Designing a minibinder against a Collinsella nucleotidyltransferase domain protein

The target was a nucleotidyltransferase domain-containing protein from an unclassified Collinsella: MRTLEEARNTLQISQEDIDFIIEGILRAGEPIVIIAYGSRARGEADEYSDYDILCLSALEGCELKEHSLAADGELWGLARDLDFLVLNVDEFRAGLKAGNEFACDVDRDGVVLYGTV

The starting design was a 65-residue minibinder: RRPRRAVLRYRGYRLELVPREINGRTHVSIKIKPIRNADDADDGGLSRAAFYSKLRSEYDKLFPQ

The site comprised the target's strand around L82 to L87, the helix carrying K65, L69 and D72, and the loop beginning at W76, with E91 and F102 at one end. The binder's third strand paired with the target's strand, while its helix lay against the target's helix. All structures and binding effects here are model predictions, not experimental findings.

The first variant, R20→T with D60→E, was evaluated for binding, and the prediction was neutral. The binder's R20 had hydrogen-bonded to the target's Y37 and rested on F102, while D60 had formed a salt bridge with K65. Neither replacement kept a steady contact, suggesting that these links were dispensable.

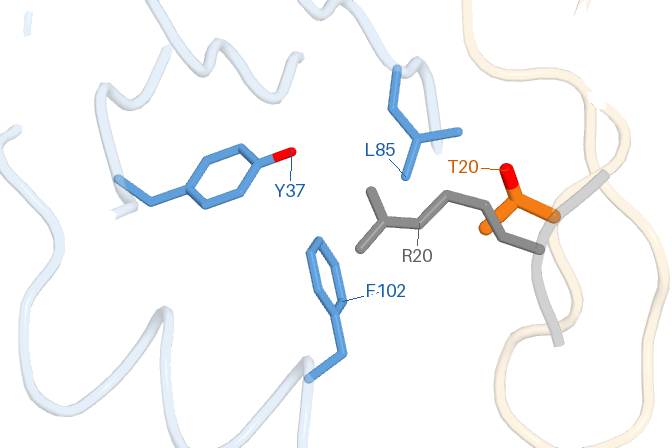
R20→T near the target's Y37, L85 and F102, with the old side chain gray, the new one orange and target residues blue. Dashes in these pictures mark polar contacts in a single prediction; the description keeps to bonds found in a majority of the models.

Applying I32→L and D60→I yielded predicted binding equivalent to the best design so far, still the starting sequence. Leucine kept the backbone pairing with the target's L82 and the packing against W76, but lost L75. The K65 salt bridge again disappeared without evident cost.

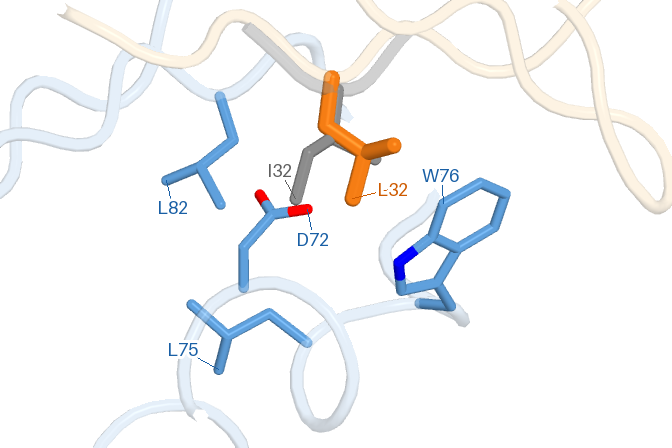
I32→L with the target's D72, L75, W76 and L82.

For K33→H with R56→Y, the predicted consequence for complex formation was little difference. Histidine added a hydrogen bond to the target's D81. Tyrosine, on the binder's helix, gave up the salt bridge to E66 but still covered L69.

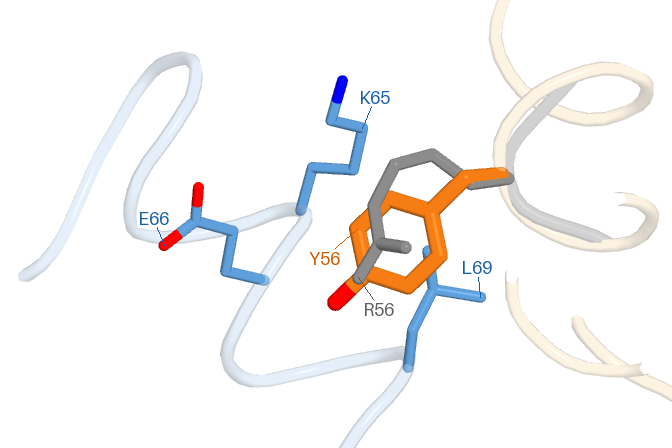
R56→Y with the target's K65, E66 and L69.

Y13→L, R25→V and R56→E together drew a neutral prediction. Leucine stayed on the target's W76 but lost tyrosine's hydrogen bonds to the backbone of G77 and L78, and valine lost the salt bridge to E91. Glutamate at 56 paired with K65 instead of E66, so the target's helix offered a partner for either charge.

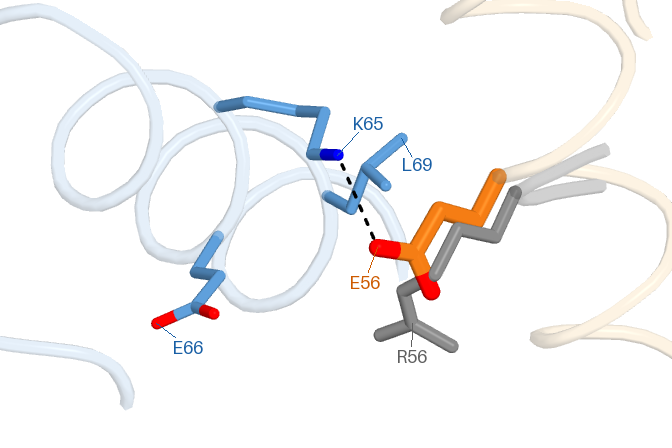
R56→E with the target's K65, E66 and L69.

L15→Q and I30→N yielded an equivalent binder in the model. Glutamine, on the second strand, hydrogen-bonded to the target's D72 and W76, while asparagine reached S68 and kept the backbone pairing with F84. The new bonds may only have repaid the cost of taking polar groups out of water.

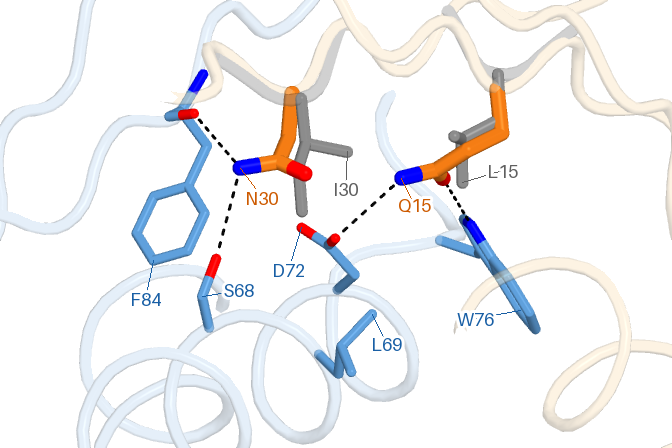
I30→N and L15→Q with the target's S68, L69, D72, W76 and F84.

With I30→K and R36→N, the computed effect on complex formation was negligible. Lysine added a salt bridge to the target's D72 and a hydrogen bond to S68. Asparagine, in a binder loop, lost arginine's links to A79 and D81, so a gain and a loss may have cancelled.

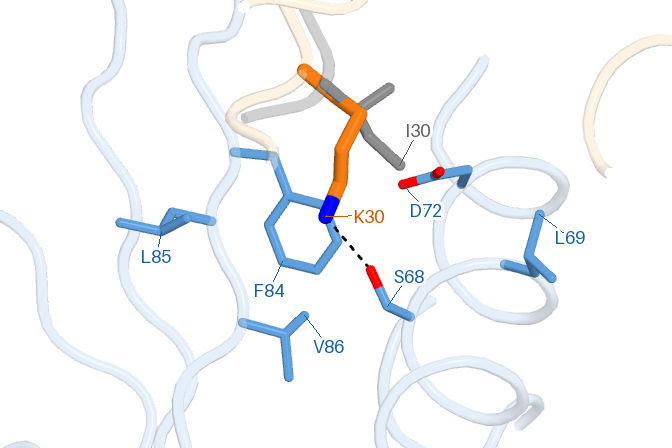
I30→K with the target's S68, L69, D72 and F84.

I22→V and L55→F were assessed next, and the predicted effect was neutral. The smaller valine still touched the target's L87 and F102. Phenylalanine extended from L69 to D72, but the binder's neighboring Y52 lost its hydrogen bonds to D72 and G73.

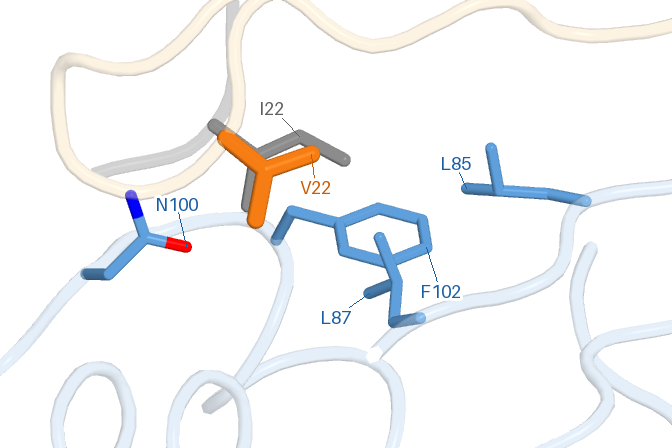
I22→V with the target's L85, L87, N100 and F102.

R11→G with K61→E produced a variant expected to bind about as well as the best design so far. Position 11 only grazed the target's W76 with either residue, and position 61 had no steady partner.

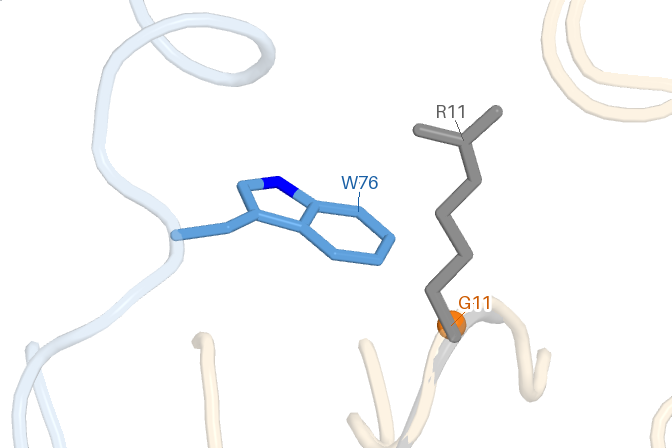
R11→G near the target's W76.

Y13→R, P34→L and F51→Y made no appreciable difference to the modelled binding. Arginine, like tyrosine before it, lay against the target's W76 and hydrogen-bonded to that loop's backbone. L34 kept the contacts with A79 and R80 and added a backbone bond to D81. Y51 simply packed against W76, as phenylalanine had.

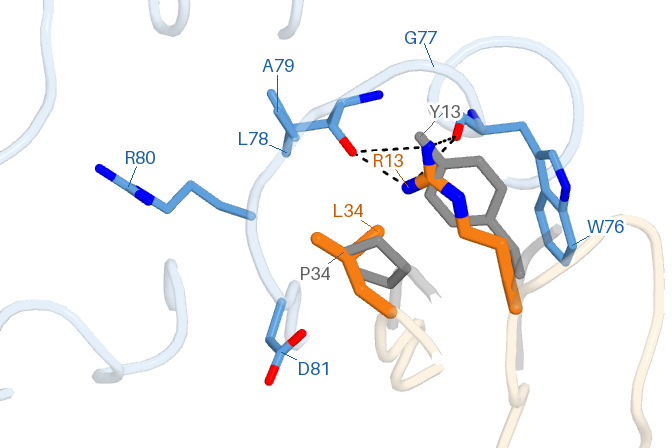
Y13→R and P34→L along the target's W76 to D81.

For H27→N, K33→F and R56→Y, the computed verdict was neutral. Asparagine stayed on the target's L87 but lost the hydrogen bond to E91, and phenylalanine took over the packing against D81. Tyrosine spread across K65, E66 and L69, perhaps making up for the lost salt bridge.

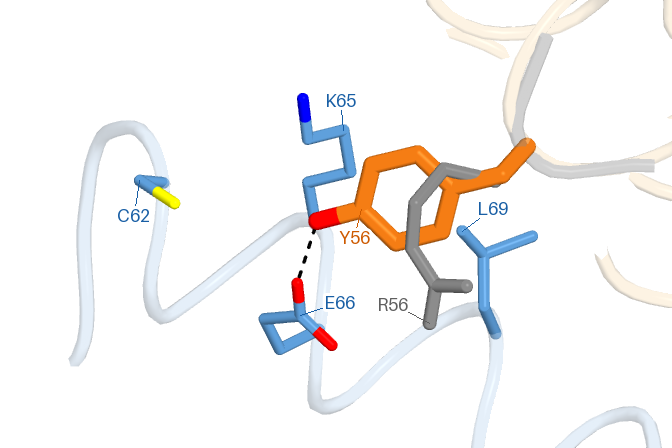
R56→Y with the target's C62, K65, E66 and L69.

Y10→F with H27→R yielded a binder predicted to be tighter. Phenylalanine kept the first strand's contact with the target's W76. Arginine, on the third strand, still lay over L87 and replaced histidine's hydrogen bond to E91 with a salt bridge. A long, positively charged side chain suits a leucine beside an acid, which plausibly explained the gain, although neither mutation was tested alone. Both were carried forward.

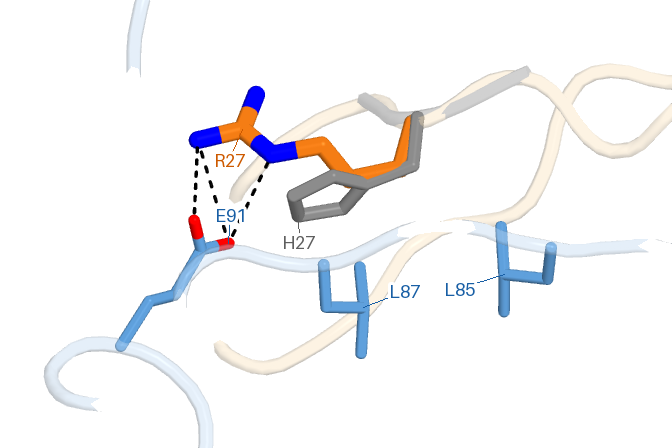
H27→R with the target's L85, L87 and E91.

For L15→I with F51→Y, the predicted consequence was a gain, and both joined the best design so far. Both positions still packed against the target's W76, and the hydroxyl of Y51 now hydrogen-bonded to D72, while the binder's Y52 lost its bond to that residue. F51→Y had made no such bond in the earlier neutral variant, so its value may have depended on its surroundings, including I15, whose branched side chain suits a strand.

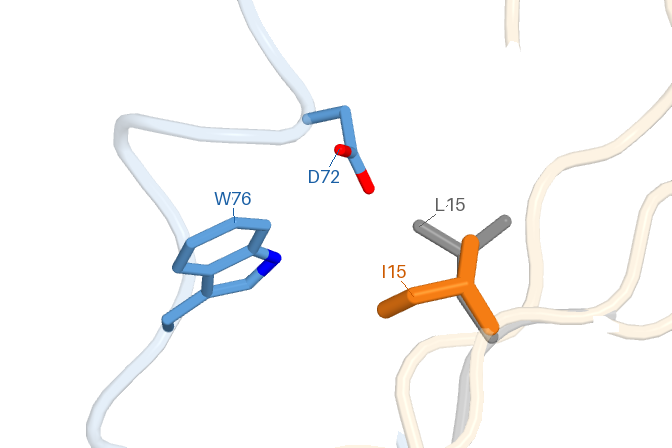
L15→I with the target's D72 and W76.

I22→T and K31→N were evaluated together, and the prediction was unfavorable. Threonine hydrogen-bonded to the target's E91 but left L87 and F102, and asparagine barely reached D83, against which lysine had packed. Uncovering the hydrophobic patch probably cost more than the new bond returned, though either mutation could have contributed. Neither was kept.

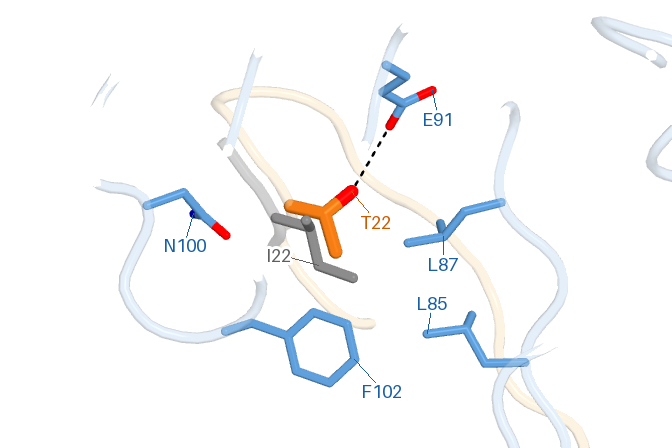
I22→T with the target's L85, L87, E91, N100 and F102.

I22→V, K33→F and R56→Y gave a looser binder in the model and were discarded. F33 stayed on the target's D81, and Y56 stayed on L69 while trading the E66 salt bridge for a hydrogen bond. Each mutation had appeared in a neutral variant of the starting design, but this time valine touched L87 without reaching F102. That lost contact may have mattered, and tolerance in one background evidently did not guarantee it in another.

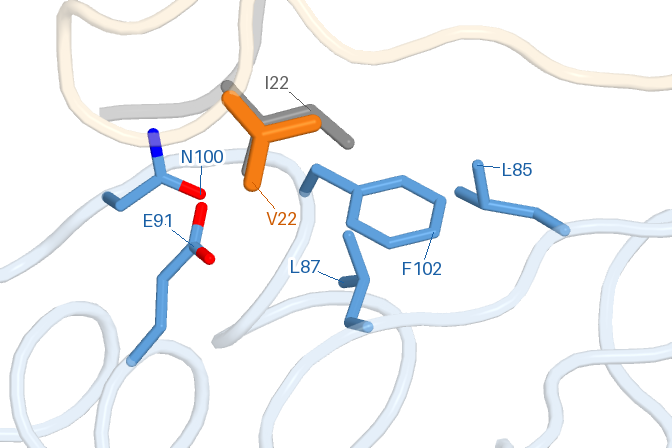
I22→V with the target's L85, L87, E91, N100 and F102.

R11→A, Y59→F and K61→R brought a predicted gain in binding, and all three were retained. Alanine, in a binder loop, settled against the target's W76, where arginine had made no steady contact. Phenylalanine added S68 to its contacts with K65 and L69, and the binder's F63 now touched the target's G61. R61 had no steady partner. Closer nonpolar packing was a plausible cause, but no single mutation could be credited.

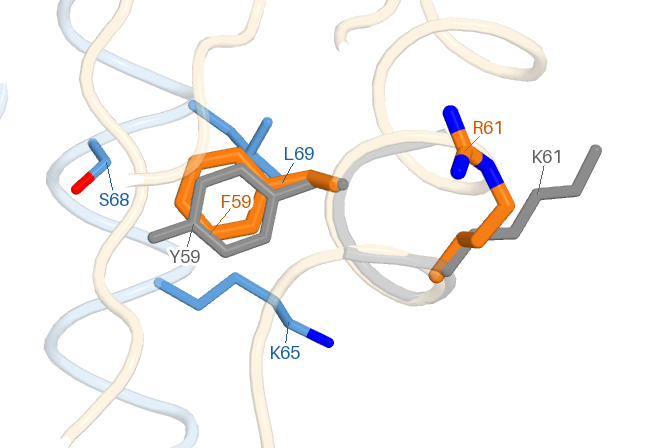
Y59→F and K61→R, with the target's K65, S68 and L69.

A38→P with F63→A was predicted to be neutral. Loop position 38 stayed clear of the target, and alanine at 63 lost the recent contact with G61, which therefore seemed to contribute little.

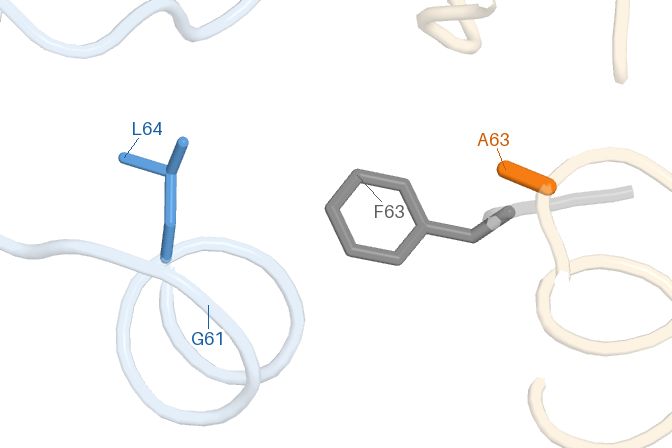
F63→A near the target's G61 and L64.

S47→T and A50→D yielded modelled binding equivalent to the best design so far. Neither position touched the target steadily before or after.

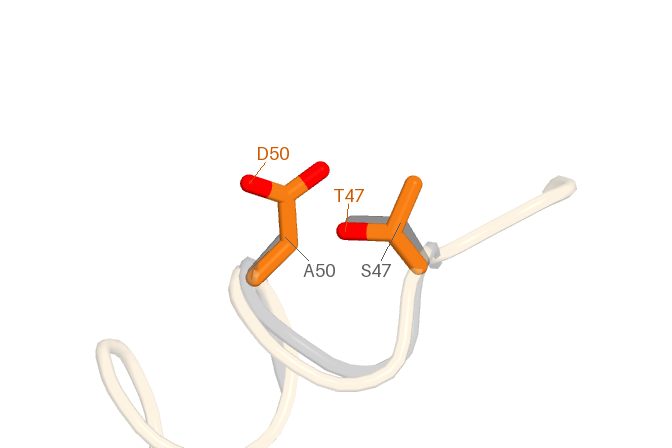
S47→T and A50→D, with no target residue close enough to be drawn.

F10→V, I30→Y and R36→Q left predicted complex formation essentially unchanged. Valine still met the target's W76. Tyrosine added hydrogen bonds to S68 and the backbone of L69, but the binder's I32 lost L75 and W76, and glutamine lost the links to A79 and D81. A larger side chain at 30 may have gained contacts at its neighbor's expense.

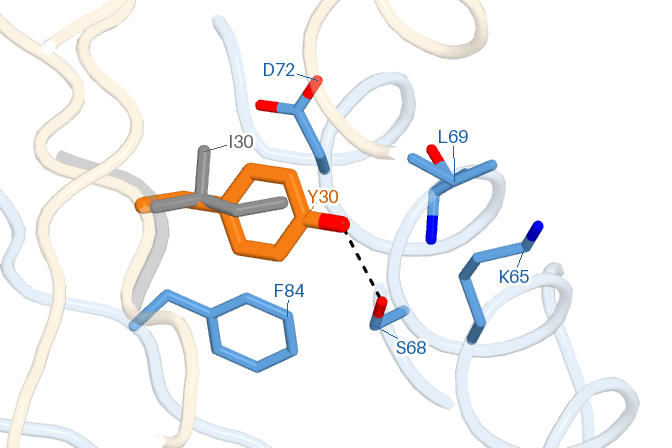
I30→Y with the target's K65, S68, L69, D72 and F84.

For I15→V with K31→P, the prediction was strongly unfavorable. Valine remained on the target's W76, but proline hardly touched D83, and the binder's I30 lost its packing against D72. Proline lacks a backbone NH and fits poorly within a strand. Placed between the residues that paired with the target, it was the likelier cause, although it was not tested alone.

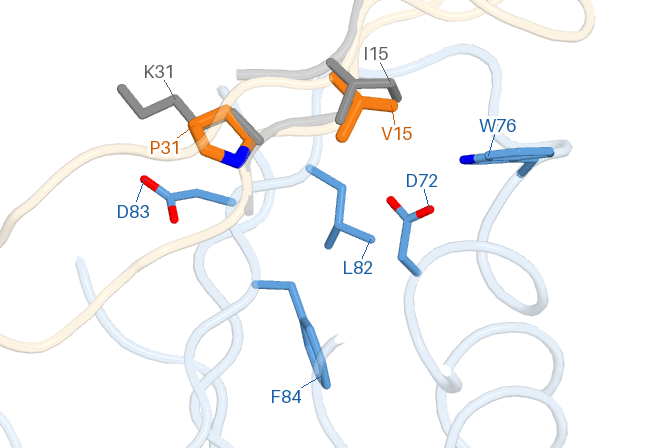
K31→P and I15→V with the target's D72, W76, L82, D83 and F84.

The best design overall carried Y10→F, R11→A, L15→I, H27→R, F51→Y, Y59→F and K61→R. It was predicted to bind far better than the start, with a confidently modelled interface: RRPRRAVLRFAGYRIELVPREINGRTRVSIKIKPIRNADDADDGGLSRAAYYSKLRSEFDRLFPQ

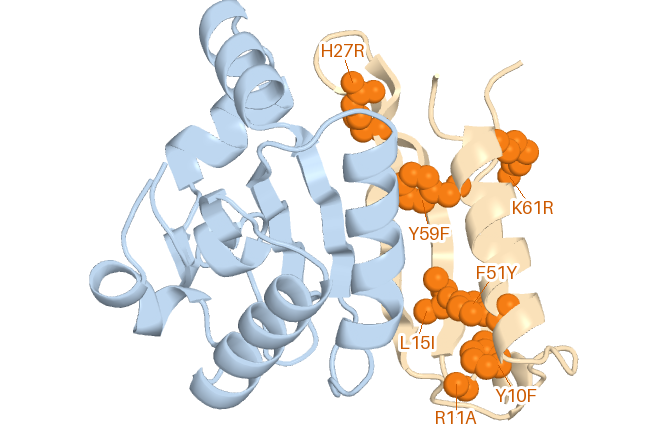
The final complex, with the target pale blue, the binder pale orange and side chains that differ from the start as orange spheres.

For this target, the predictions favored an intact binder strand from 30 to 32, its backbone paired with the target's F84 and L82. Position 30 accepted varied side chains, and 32 accepted isoleucine or leucine. They also favored surrounding the target's W76 with largely nonpolar residues, here the binder's F10, A11, Y13, I15, I32 and Y51, the last also offering a hydroxyl to D72. At the other end, the preferred arrangement was isoleucine at 22 across the target's L87 and F102, with arginine at 27 facing E91. On the binder's helix, hydrophobic residues at 55 and 59 covered the target's L69.

The salt bridges from binder positions 25, 36, 56 and 60 appeared negotiable, and extra hydrogen bonds did not reliably help. With the caution that mutations always came in groups, the predictions argued against shrinking position 22 or making it polar, against replacing K31 with a residue that lost touch with the target's D83, and above all against proline within the pairing strand.